Mutating an antibody Fv against a Trm112 family protein

The target was a Trm112 family protein from the TACK group, with the sequence: MKYRDLDVLVCPDCKNFPLKVWVIEKERGAGKTFAGRCEKYCAFYGLSNNLAEIDISTCEECQTYEINVGLLLCEECKRWYPILEGIPILFKAVQRNIKVEREFLRKYGDKLPKEVKVEE

The starting Fv, numbered sequentially along each chain, was: VH: QVQLVQSGAEVKKPGSSVKVSCKASGGSFSNDFIIWVRQAPGQGLEWMGRIIPNRGITNYAQKFQGRVTITADKSTTTAYMELSSLRSEDTAVYYCARNYSKDGGTLKSDWGQGTLVTVSS VL: DIQMTQSPSTLSASVGDRVTITCRASQSISNYLAWYQQKPGKAPKLLIYKASTLQSGVPSRFSGSGSGTEFTLTISSLQPDDFATYYCQQSYDTPRTFGQGTKLEIK

All structures and binding effects described here were inferred by computation, and none was observed in an experiment.

The first candidate carried VL Thr94Ile in CDR-L3, where the threonine hydrogen-bonded to target Asp55 through both its backbone and its side chain. The mutation was predicted to weaken binding, and the starting design remained the parent, the design on which further mutations were made. No reliable model of the complex emerged. Isoleucine is branched like threonine but lacks the hydroxyl, so it probably left the target carboxylate facing a hydrocarbon in place of a hydrogen-bond donor.

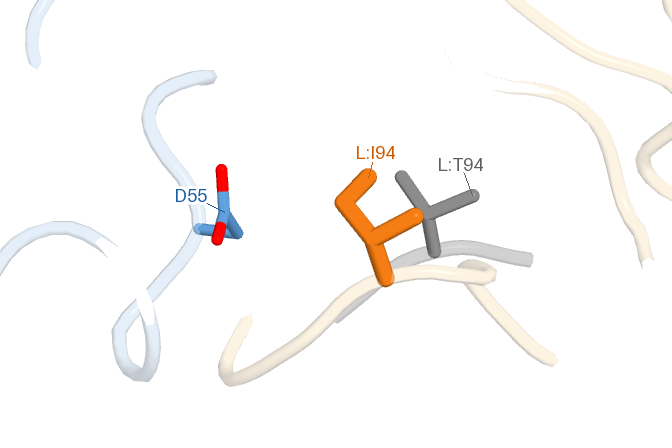
VL Thr94Ile beside target Asp55, with the old side chain in gray, the new one in orange and the target in blue. In every panel, a dashed line is a polar contact in that particular model; the discussion ignores those that don't recur across predictions.

VL Tyr92Arg altered a residue in the same loop that lay against target Ile56, shared a backbone hydrogen bond with it, and hydrogen-bonded to target Glu60. The modelled interface improved, and this candidate became the parent. Arginine preserved the Ile56 contacts and formed a salt bridge with Glu60. Nearby, VL Thr94 settled against target Asp55, while VL Ser91 lost its backbone hydrogen bond to target Arg37. A long, positively charged side chain plausibly suited this acidic part of the target.

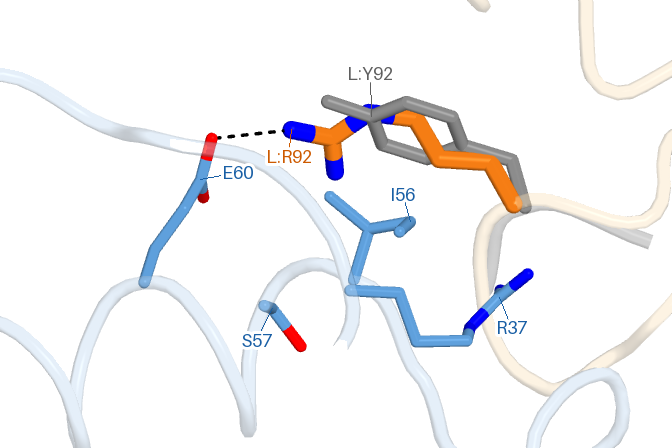
VL Tyr92Arg with target Arg37, Ile56, Ser57 and Glu60.

The next candidate combined VH Phe33Leu + VL Arg92Ile. The phenylalanine, in CDR-H1, packed against target Leu47, Asn50, Glu53 and Ile54, and the arginine held its contacts with Ile56 and Glu60. The predicted effect was strongly negative, and the parent was kept. The Fv could not be placed on the target with confidence. Losing either the broad aromatic surface or the positive charge could have been responsible.

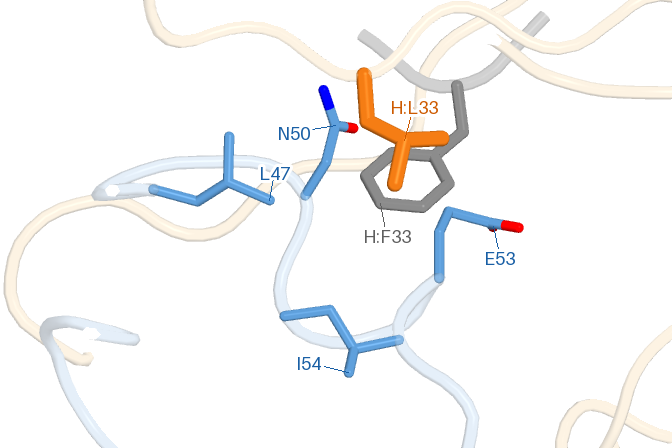
VH Phe33Leu with target Leu47, Asn50, Glu53 and Ile54.

VH Asn54Leu + VH Tyr100Leu changed two peripheral residues. The asparagine, in CDR-H2, had no persistent contact with the target, and the tyrosine, in CDR-H3, only grazed target Asn50. The pair was predicted to boost binding greatly and was carried forward. VH Leu54 lightly brushed target Tyr45, Gly46 and Leu47, VH Leu100 remained at the fringe of Asn50, and VL Thr94 no longer packed against Asp55. Leucine may have suited the nonpolar surface around Tyr45 and Leu47, but such faint contacts did not explain so large a gain, and neither mutation could be credited alone.

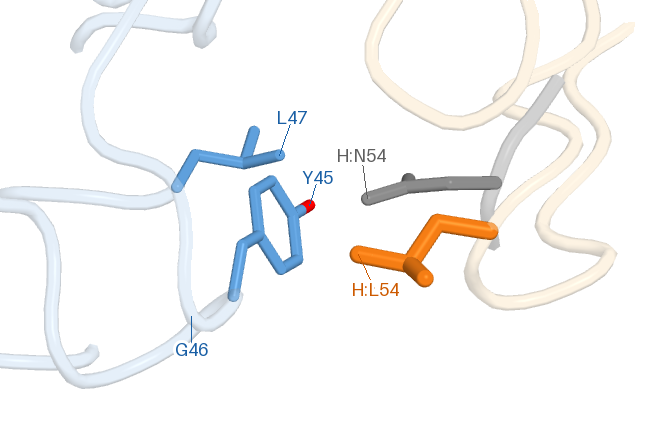
VH Asn54Leu with target Tyr45, Gly46 and Leu47.

In VH Leu100Tyr + VL Arg92Asn, tyrosine returned to the position beside target Asn50, and asparagine replaced the arginine that contacted Ile56 and Glu60. The modelled interface deteriorated sharply, so neither mutation was retained. The tyrosine again made only marginal contact. The asparagine kept the Ile56 interactions but had none with Glu60. Its backbone and that of VL Ser91 hydrogen-bonded to target Arg37, and VL Tyr32 packed against the same residue. These additions evidently did not compensate for the lost charge, the restored tyrosine, or both.

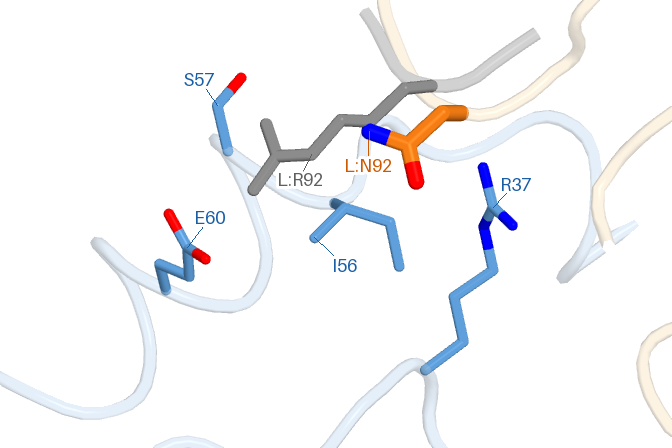
VL Arg92Asn with target Arg37, Ile56, Ser57 and Glu60.

VH Ile52Leu + VL Ser91Gly involved a CDR-H2 isoleucine resting on target Tyr45 and a CDR-L3 serine with no stable target contact in the parent. This combination was predicted to be beneficial, and it became the new parent. The leucine reached target Leu47 as well as Tyr45, and the glycine backbone hydrogen-bonded to target Arg37. VL Tyr32 gained packing against Arg37 and VL Thr94 against Asp55, although VH Phe33 drew away from Asn50. Leucine's different branching may have fitted the hydrophobic patch better, and glycine may have let its loop relax, but their contributions were not separated.

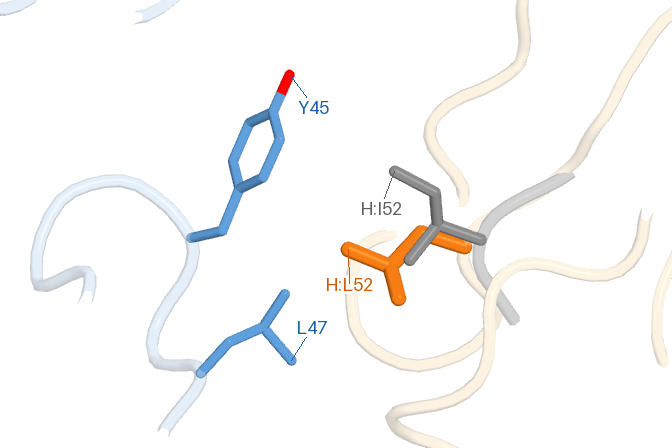
VH Ile52Leu with target Tyr45 and Leu47.

Another candidate paired VH Asn31Trp + VL Arg92Asp. The asparagine, in CDR-H1, packed against target Leu47 and made a backbone hydrogen bond to Asn50, while the arginine still bridged to Glu60. The pair was predicted to diminish binding severely and was discarded. No dependable binding arrangement was found. Aspartate would have brought a negative charge toward Glu60, and tryptophan may have crowded the target loop, so either could have done the damage.

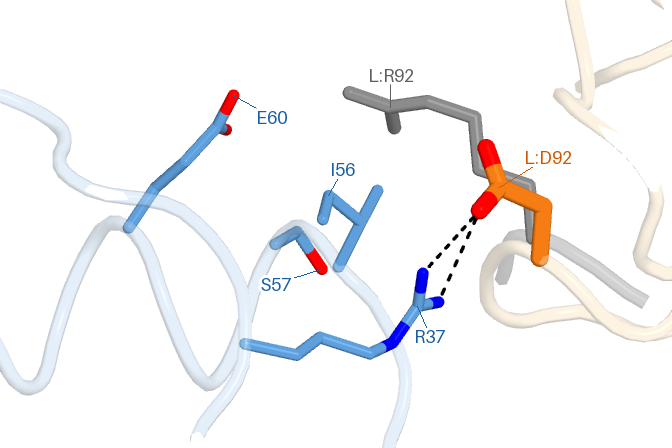
VL Arg92Asp with target Arg37, Ile56, Ser57 and Glu60.

VL Arg92Lys changed the same partner of target Ile56 and Glu60, this time alone. The mutation was predicted to be essentially neutral, and arginine stayed in the parent. Lysine maintained the packing and backbone hydrogen bond with Ile56, but the salt bridge was absent. This suggested that a long, positive side chain near the acidic surface mattered more than that particular ion pair.

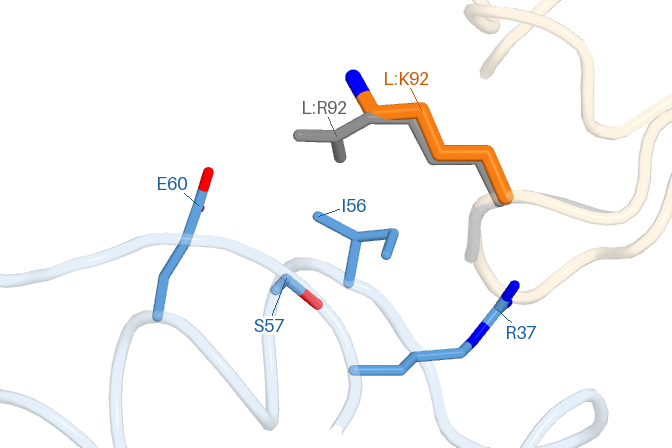
VL Arg92Lys with target Arg37, Ile56, Ser57 and Glu60.

VH Arg50Tyr + VL Gly91Tyr placed an aromatic ring in each chain. The arginine, in CDR-H2, formed a salt bridge with target Asp55 and a hydrogen bond to the backbone of Glu53, and the glycine bonded to Arg37 through its backbone. The predicted effect was heavily negative, leaving the parent unchanged. VL Tyr91 retained the backbone bond, but VH Tyr50 made only a glancing contact with Asp55, and VL Asp93 and Thr94 both stopped packing against that residue. Weakened recognition of Asp55 was a likely cause, though the added bulk at VL position 91 may have contributed.

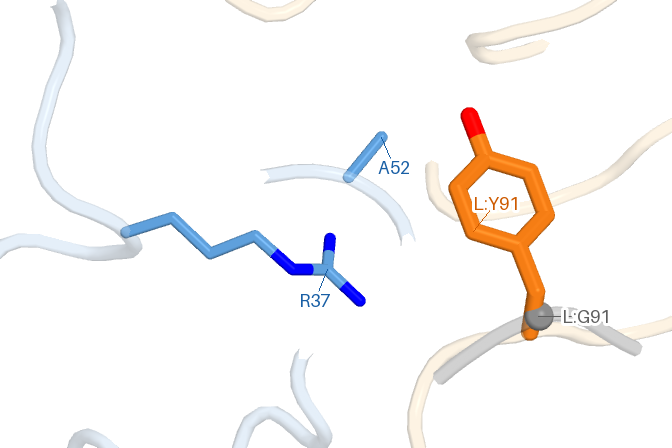
VL Gly91Tyr with target Arg37 and Ala52.

VH Phe33Leu + VH Lys102Phe altered the ring that now packed against target Tyr45, Leu47, Glu53 and Ile54, together with a CDR-H3 lysine that just reached target Asn49. The candidate was predicted to weaken binding substantially and was set aside. VH Leu33 touched only Asn50 and Glu53, and VH Phe102 found no lasting partner. VH Asp32 and Ser101 also lost their hydrogen bonds to Asn50. Leucine appeared too small to span the hydrophobic patch, although the mutation beside Ser101 could also have disturbed the interface.

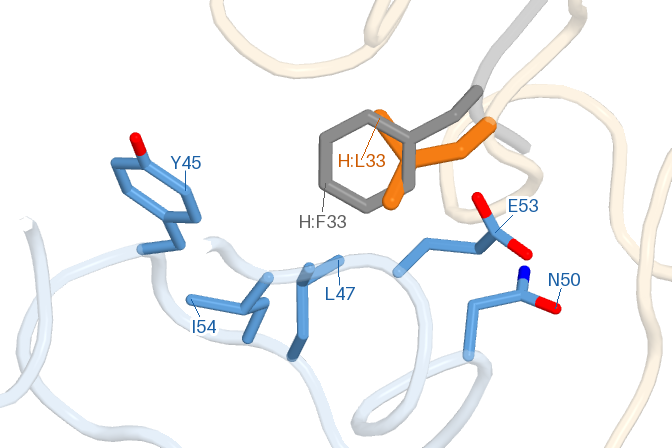
VH Phe33Leu with target Tyr45, Leu47, Asn50, Glu53 and Ile54.

VH Phe33Asn + VL Asp93Leu replaced the same ring and a CDR-L3 aspartate. The aspartate hydrogen-bonded to the side chain of target Ser57 and the backbones of Ile56 and Ser57, and it lay against Asp55 despite their like charges. The pair was predicted to be highly deleterious and was not kept. The position of the Fv on the target became uncertain. A polar residue had entered a largely hydrophobic site and a hydrophobic residue a polar one, and either mismatch might have sufficed.

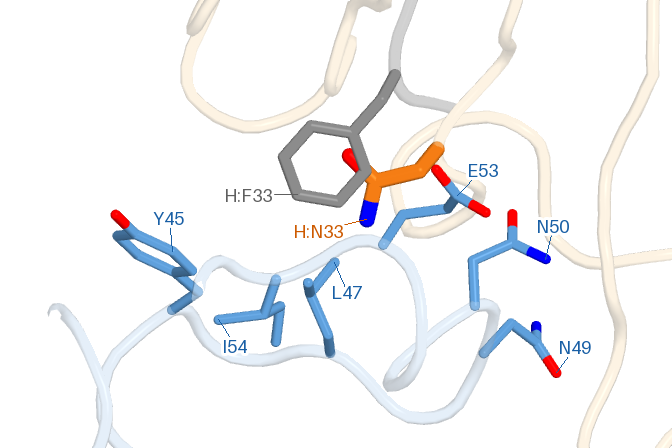
VH Phe33Asn with target Tyr45, Leu47, Asn49, Asn50, Glu53 and Ile54.

VH Phe33Tyr added only a hydroxyl to the ring lying against target Tyr45, Leu47, Glu53 and Ile54. The modelled interface deteriorated markedly, and phenylalanine was retained. Tyrosine packed only against Glu53, and VH Leu52 lost its hold on Tyr45. New hydrogen bonds from VH Asn99 and Ser101 to target Asn50, and from VH Gly104 to target Glu39, did not make up the difference. The site apparently needed a full nonpolar ring and had no room for a polar tip.

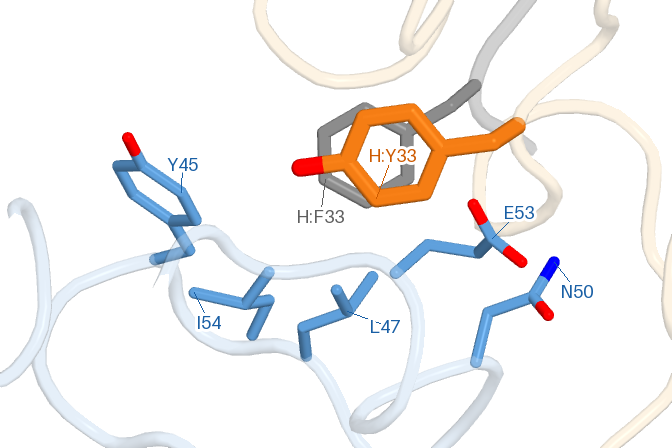
VH Phe33Tyr with target Tyr45, Leu47, Asn50, Glu53 and Ile54.

VL Asp93Trp exchanged the aspartate that sat beside target Asp55 and hydrogen-bonded to Ile56 and Ser57. This mutation was predicted to diminish binding drastically, and the parent stood. Modelling gave no trustworthy complex. Tryptophan removed the like-charge pairing, but it was probably too bulky for the site and could not accept hydrogen bonds as the carboxylate had. An apparently repulsive residue could thus still be worth its place.

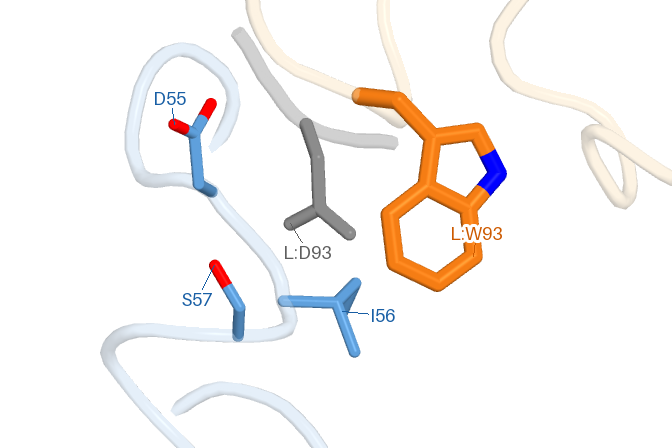
VL Asp93Trp with target Asp55, Ile56 and Ser57.

VH Asn31Gln lengthened the residue that packed against target Leu47 and bonded through its backbone to Asn50. Predicted binding was about the same, so the mutation was not adopted. Glutamine kept both contacts and added hydrogen bonds to the backbones of target Ser48 and Asn49, while VH Asn99 lost its hydrogen bond to Glu53. The gains and the loss may have roughly cancelled.

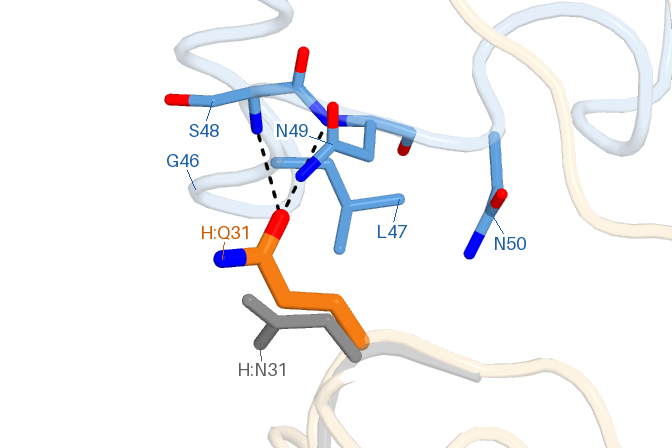
VH Asn31Gln with target Gly46, Leu47, Ser48, Asn49 and Asn50.

The best design therefore carried VH Ile52Leu + VH Asn54Leu + VH Tyr100Leu + VL Ser91Gly + VL Tyr92Arg. Its interface was modelled with confidence, and it was predicted to bind far more strongly than the starting Fv.

Its sequence was: VH: QVQLVQSGAEVKKPGSSVKVSCKASGGSFSNDFIIWVRQAPGQGLEWMGRILPLRGITNYAQKFQGRVTITADKSTTTAYMELSSLRSEDTAVYYCARNLSKDGGTLKSDWGQGTLVTVSS VL: DIQMTQSPSTLSASVGDRVTITCRASQSISNYLAWYQQKPGKAPKLLIYKASTLQSGVPSRFSGSGSGTEFTLTISSLQPDDFATYYCQQGRDTPRTFGQGTKLEIK

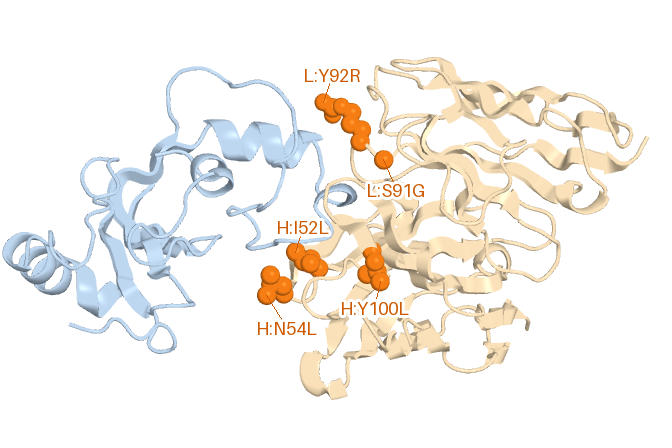
The whole final complex, with the target in pale blue, the binder in pale orange and the side chains that differ from the start as orange spheres.

The predictions favored nonpolar cover for target Tyr45, Leu47 and Ile54, centred on phenylalanine at VH 33 and supported by VH Leu52 and Ile57. They also favored leucines at VH 54 and 100 and glycine at VL 91, although these, like VH Leu52, were introduced only in pairs. Beside target Asn50, either asparagine or glutamine served at VH 31.

Across the acidic part of the target, the predictions favored positive charges and compact polar groups. VH Arg50 and VL Arg96 engaged target Glu53 and Asp55, VL Thr94 offered a hydroxyl to Asp55, and VL Asp93 bonded to Ile56 and Ser57. VL 92 was best served by arginine or lysine lying along Ile56 near Glu60. The changes to avoid on their own evidence were a hydroxyl on the VH 33 ring and hydrophobic replacements at VL 93 or 94. Shrinking VH 33 or removing the positive charge at VH 50 or VL 92 also appeared unfavorable, though only in combination with other mutations.